The starting design is a 112-residue nanobody (VHH) that lies side-on against its target, a C-type lectin domain-containing protein from Poeciliinae, touching it with framework residues as well as its CDR loops. Every structure and binding outcome here is computed rather than measured.

Target sequence: MKTVTALLFFGAFLALNEAADPEVQPDDPVPDVIYQSADLMMSKISCPVGWSGFGNRCFRYFGTVKTWARAERHCLSLGAQLASVHSLLEHHQIQNLISESGGGDQETWIGASDAEENSFWFWSDGRVFQFTNWCSGQPDNLGAKQHCVLMNHSANKCWNDEQCTFNRPYVCVKKL

Starting design: EVQLVESGGGLVQAGGSLRLSCVASGIGASVDFMAWYRQPPGNERDWVATILGSITLYADSVKGRFTVSRDNAKNTLYLQMNSLEPEDTATYYCWDLRRAIWGQGTLVTVSS

Predicted complex (target, then binder):
């Protein structure tokens, strides 16, 4: 996706021109004071008990360990999906969530997989896979078996690809 | 537009201390949601520390030695680096987590 021409980054209307490639609008909150305050208030008010909000989404850490597919199924049973991550801000907010929920620095499943076709990463919640925070040298698809994504890998707590059948704690996300 | 300018880097002997500053300027500048990264010579950028309002997070290699803080009145982010080791040699960058912009970097060299 990020290697494509300007036309591949947006679903614009027919009046496109080559010099005016609109950026995909970032999901980052608009940085004015009023919007920022309202966004934080909305997230806190709207999330169910046990879920933490930032942006327009609610997140929850589960310390029980599951394979990636079983973790996704559990998230689905709660009306959620394994978490997608779209900025360094979200990455660090989820990192803090894991720590505050008693997960410490544990490697934790997030919702990306390339099991359908190697090197073609998808978020299970259907959002565009564009932002990444891979650790140095990752993804390496070690042994041609690593098709799911962990966060909190290494001392830098970045992303690593891993065998989807390993058991890890996980983070679920749902929209407000 | 917001700009970030780091300062305070320099040469220091192992065991020494430095305080880095990152000044955010421009309309709407703030330092509430910020991170420090560093790029050792010949390597990729590594995460160092993050501030999310009142919350602070640290990479394992700096925990207990480095402290991130801020002064909102000056729109300035700080990194206090104590007990410096040669492995801390890097160009240090601040990152605005909301605006997704980097500063220019400040070089820290720790000699044996």
């Amino acid at each position: 996706m990020k290697t494509v021409t300007a036309l591949l980054f947006f679903g614009a209307f027919l009046a496109l021109n080559e010099a005016a490639d609109p950026e995909v609008q970032p999901d980052d909150p608009v940085p004015d004071v009023i919007y920022q305050s309202a966004d934080l208030m909305m997230s806190k008010i709207s999330c169910p008990v046990g879920w933490s909000g930032f942006g327009n989404r609610c997140f929850r850490y589960f310390g029980t360990v599951k394979t990636w597919a079983r973790a996704e199924r559990h998230c689905l049973s709660l009306g959620a999906q394994l978490a997608s991550v779209h900025s360094l801000l979200e990455h660090h907010q989820i990192q803090n969530l894991i720590s505050e929920s008693g997960g410490g620095d544990q490697e934790t499943w997030i919702g990306a997989s390339d099991a359908e076709e190697n090197s073609f990463w998808f978020w299970s919640d259907g959002r565009v896979f564009q932002f990444t925070n891979w650790c140095s040298g990752q993804p390496d698809n070690l042994g041609a078996k690593q098709h799911c994504v962990l966060m909190n890998h290494s001392a830098n707590k970045c992303w690593n690809d891993e065998q989807c059948t390993f058991n890890r704690p996980y983070v679920c996300v749902k929209k407000l | 537009e917001v700009q970030l300018v780091e300062s305070g880097g320099g040469l220091v002997q192992a065991g020494g201390s430095l305080r880095l500053s990152c000044v955010a300027s421009g309309i709407g500048a703030s330092v509430d949601f910020m991170a420090w990264y560093r790029q050792p010579p010949g390597n990729e950028r590594d995460w160092v520390a993050t501030i999310l309002g009142s919350i602070t997070l640290y990479a394992d290699s700096v925990k207990g030695r480095f402290t991130v803080s801020r002064d909102n009145a000056k729109n300035t982010l700080y990194l206090q680096m104590n007990s410096l080791e040669p492995e801390d040699t890097a160009t240090y960058y601040c990152w605005d987590l909301r605006r997704a912009i980097w500063g220019q970097g400040t070089l820290v060299t720790v000699s044996s």

Residues are numbered sequentially along each chain, not by an antibody scheme. The nanobody mainly covers a helical patch centred on target H92, which hydrogen-bonds with binder Y37 and T50 and has binder W47, T50, L52 and L57 packed around it. To one side, binder F33, Y37, W95 and L97 cover the hydrophobic target pair L88 and L89. To the other, CDR2 reaches target Q95 and N96. Binder D46, W47 and D60 meet a second patch, target A155 to K157, where D60 forms a salt bridge with K157 but also sits near the target's like-charged D105.

Each design makes a swap in the binder's parent sequence, meaning the best design so far, and is compared with it.

The first swap is T50Q, at the CDR2 threonine that both touches and hydrogen-bonds with target H92. The prediction: a far worse binder. No reliable pose emerges. Glutamine can also form hydrogen bonds, but it is longer, and probably overshoots a histidine that threonine already reaches.

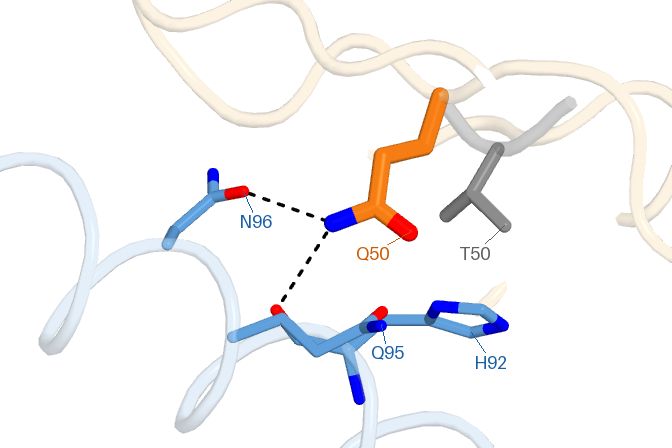
T50Q beside target H92, Q95 and N96, with the old side chain gray, the new one orange and target residues blue. These views use one predicted model apiece and draw its polar contacts as dashes; the text follows the consensus of the predictions, so the two can differ.

L52G removes the CDR2 side chain that rests against target H92 and Q93. On a quick pass, the swap seems to hurt predicted binding badly, and the nanobody can no longer be placed with confidence. Glycine likely leaves a gap over the helix while also making the loop more flexible.

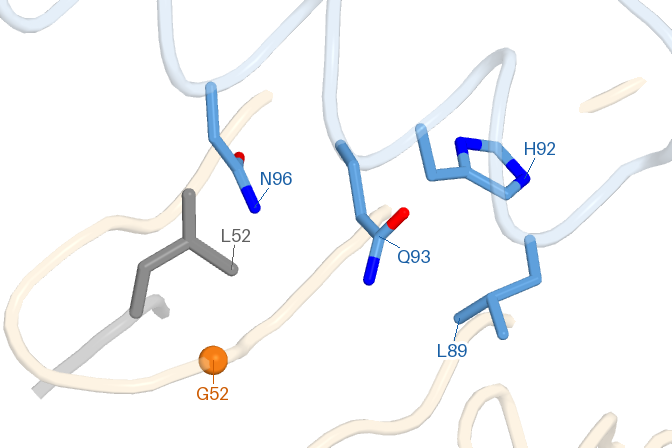
L52G with target L89, H92, Q93 and N96.

R98Y puts an aromatic ring in place of a CDR3 arginine that only grazes target L89. Probably, going by the model, it leaves the binder holding the target far less tightly. The pose becomes uncertain, and so slight an original contact does not explain the loss. The arginine may matter through its charge or its effect on loop shape.

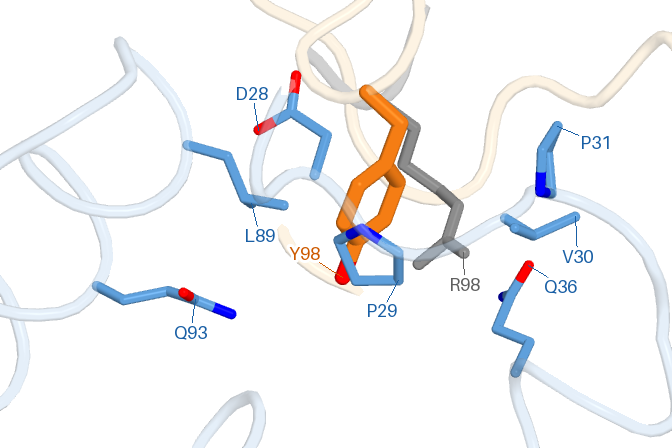
R98Y laid onto the earlier pose, with target residues including P31, Q36, L89 and Q93.

I55L exchanges the CDR2 isoleucine lying against target N96 for its isomer. The swap appears severely detrimental to modelled binding, with no dependable pose to inspect. The two residues share size and hydrophobicity, so shape is the likely issue: isoleucine branches right beside the backbone, and leucine one carbon farther out.

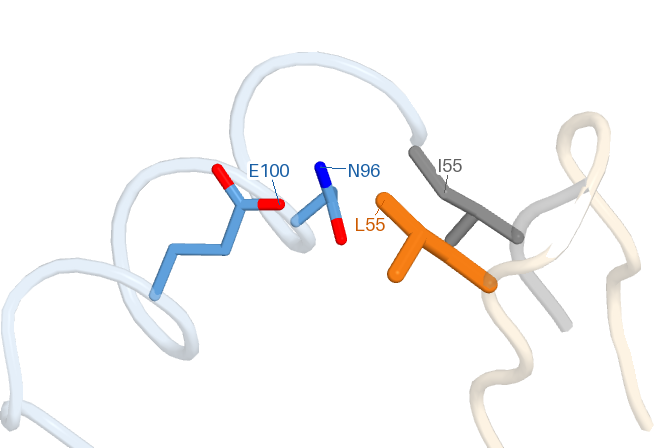
I55L with target N96 and E100.

A100D adds a negative charge in CDR3, at an alanine with no lasting target contact. Our model estimates that it boosts binding, so A100D enters the parent sequence. The aspartate makes no lasting contact either, but the pose shifts. Binder W47 gains a backbone hydrogen bond to target N156 and binder L97 reaches target H92, while binder D60 leaves target A155. The benefit looks indirect, perhaps arising because the new charge rearranges a loop that carries two arginines.

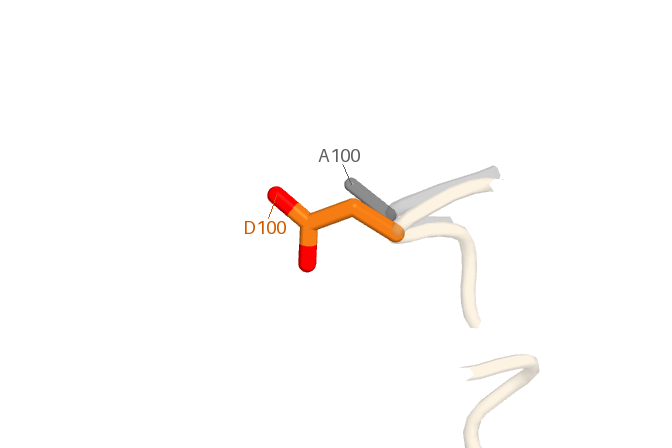
A100D, with no target residue near enough to draw.

L52V shortens the leucine that covers target H92 and Q93, keeping it hydrophobic. On this swap, predicted binding suffers greatly, and no convincing pose is found. Taken together with glycine, valine suggests that this position needs leucine's reach to meet the helix.

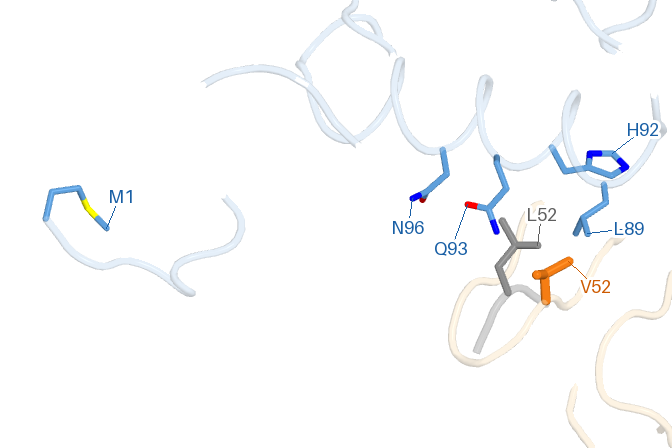
L52V with target residues including L89, H92, Q93 and N96.

V31T trades a methyl group for a hydroxyl on a CDR1 residue that does not consistently touch the target. The computed result: essentially no change in binding. The pose moves, but threonine also stays out of the interface, which probably explains the indifference. The parent sequence keeps V31.

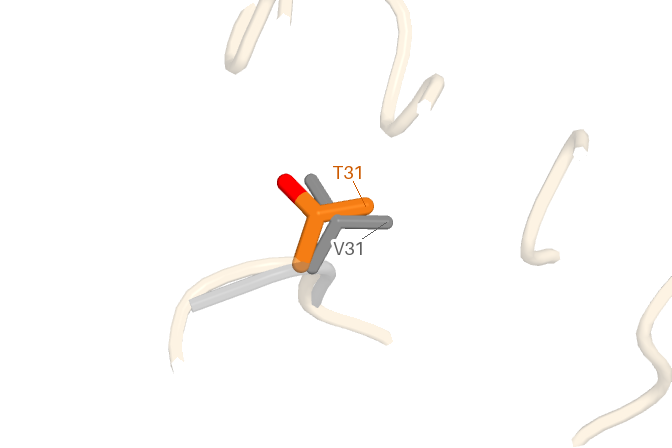
V31T, with the old binder laid onto the new pose and no target residue in drawing range.

W95V replaces a bulky tryptophan at the base of CDR3, packed against target L88, with a small branched side chain. At first look it seems to help predicted binding, and it joins A100D in the parent sequence. The pose shifts and valine only brushes L88, so its own contacts do not account for the gain. Removing the large ring may let the surrounding surface settle more comfortably.

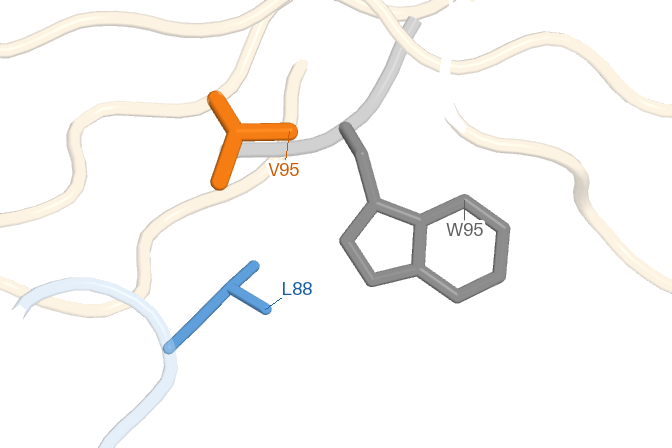
W95V with target L88.

V31T is now tried on W95V+A100D, where binder V31 still lacks a steady partner. The model suggests it probably leaves the binder holding the target about as tightly, and it is not kept. Threonine again finds no partner, so in both backgrounds this similarly shaped residue seems to be tolerated.

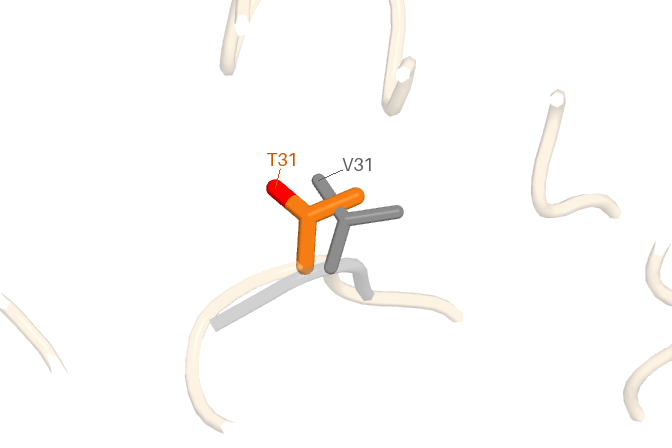
V31T in the W95V+A100D background, with no target residue near enough to draw.

R99L removes a positive charge from CDR3, at an arginine with no persistent target contact. The swap appears inconsequential for predicted binding and is set aside. Although the pose shifts, leucine finds no surface to cover, so its hydrophobicity presumably earns nothing.

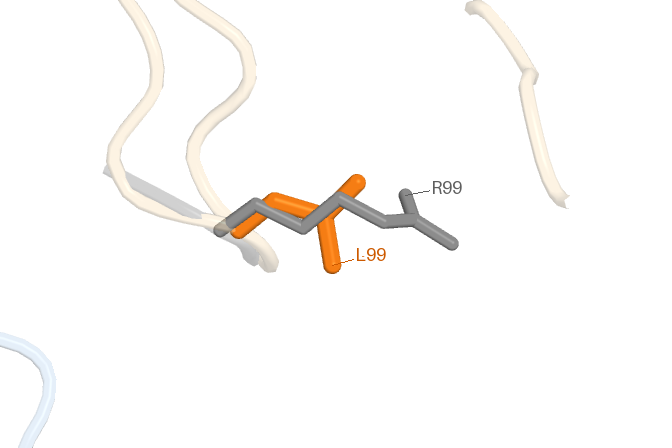
R99L, with the old binder laid onto the new pose and no target residue in drawing range.

R99N gives the same unengaged position a short, neutral, polar side chain. Our model estimates that binding hardly changes, and R99 stays. Asparagine makes no stable contact either. With leucine, it suggests that the charge here contributes little.

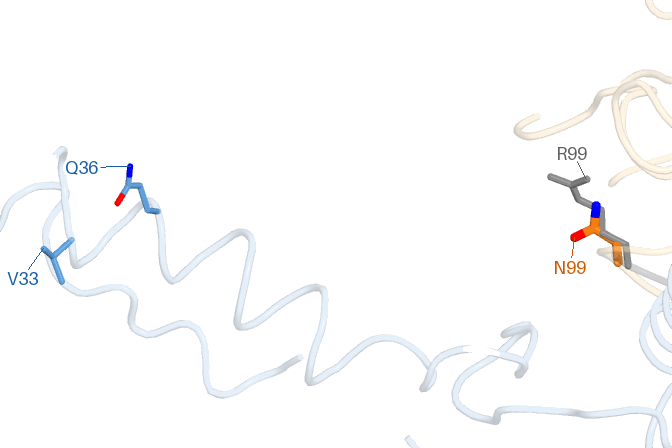
R99N with target V33 and Q36.

A59V enlarges a CDR2 alanine that only just reaches target A155. Here computed binding improves, and the parent sequence becomes A59V+W95V+A100D. Valine now packs against A155, although binder W47 loses its contact with target K157. The added methyl groups plausibly fill a small gap, and the target alanine offers them a suitably nonpolar partner.

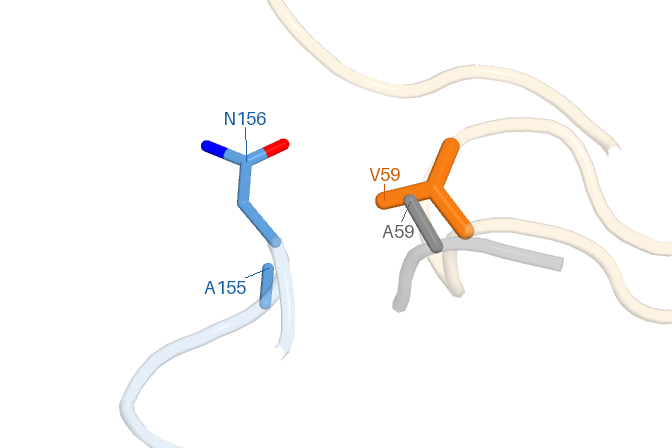
A59V with target A155 and N156.

R99Y places an aromatic ring at the arginine, which still has no regular target contact. The prediction: about the same binding, so the swap is not carried forward. Tyrosine remains unengaged, but the pose shifts. Binder Y37 trades packing on target L88 for H92, binder W47 trades packing on target N156 for K157, and the backbones of binder L97 and target L89 form a hydrogen bond. These gains and losses may simply cancel.

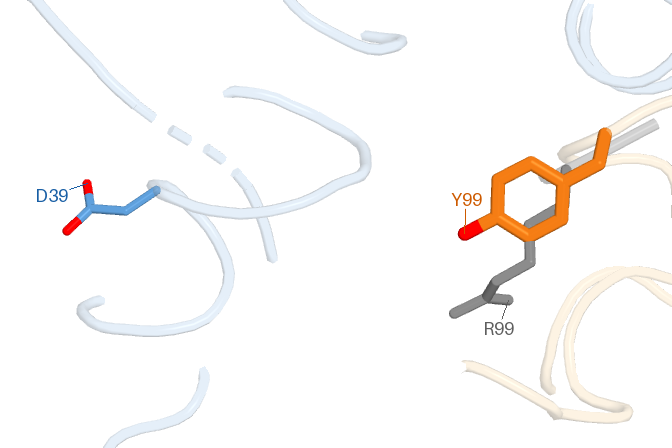
R99Y with target D39.

R99N returns, replacing that free arginine with A59V now present. A quick pass through the model finds it seemingly binding-neutral, and the parent sequence stands. Asparagine again holds no contact, consistent with a position that contributes little directly, whichever of these side chains it carries.

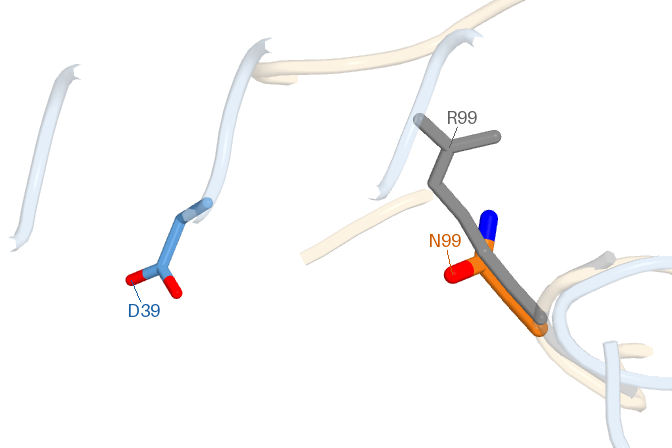
R99N with target D39.

L97I moves the branch point of the CDR3 leucine that lies across target L88, L89 and H92. Probably, by the computed estimate, the binder holds the target about as tightly, and L97 is retained. Isoleucine keeps those partners and adds a hydrogen bond between its backbone and that of target L89, without evident benefit. This site seems more forgiving of shape than binder position 55.

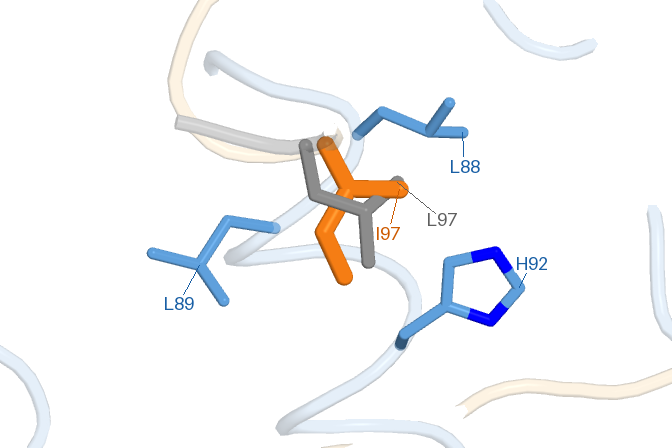
L97I with target L88, L89 and H92, the old binder laid onto the new pose.

The best design overall is A59V+W95V+A100D, which has a confidently modelled interface and is predicted to bind far better than the start.

Its sequence: EVQLVESGGGLVQAGGSLRLSCVASGIGASVDFMAWYRQPPGNERDWVATILGSITLYVDSVKGRFTVSRDNAKNTLYLQMNSLEPEDTATYYCVDLRRDIWGQGTLVTVSS

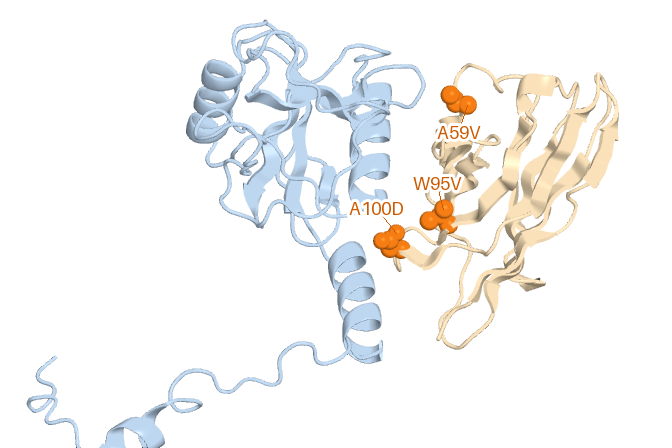
The whole final complex, with the target pale blue, the binder pale orange and the side chains changed by A59V+W95V+A100D as orange spheres.

The predictions favor a binder that fits closely around target H92, with hydrogen bonds from binder Y37 and T50 and packing from W47 and L52. Target L88 and L89 are covered by the binder's aromatic F33 and Y37, with either leucine or isoleucine at 97, while binder I55 and L57 lie against target N96. At the second patch, binder D46 and W47 meet target N156, and binder E44 touches target S136 nearby. The starting salt bridge from binder D60 is absent in the best design, so it seems dispensable.

Around that core, the predictions favor valine over alanine at binder position 59, facing target A155, valine over tryptophan at 95, beside target L88, and aspartate at 100, apparently acting indirectly. They are indifferent to the swaps tried at binder positions 31 and 99. They argue against lengthening T50 to glutamine, shortening L52, moving the branch of I55 or replacing R98 with tyrosine. The CDR2 side chains facing the helical patch deserve particular care, since even a conservative swap there can cost the predicted pose.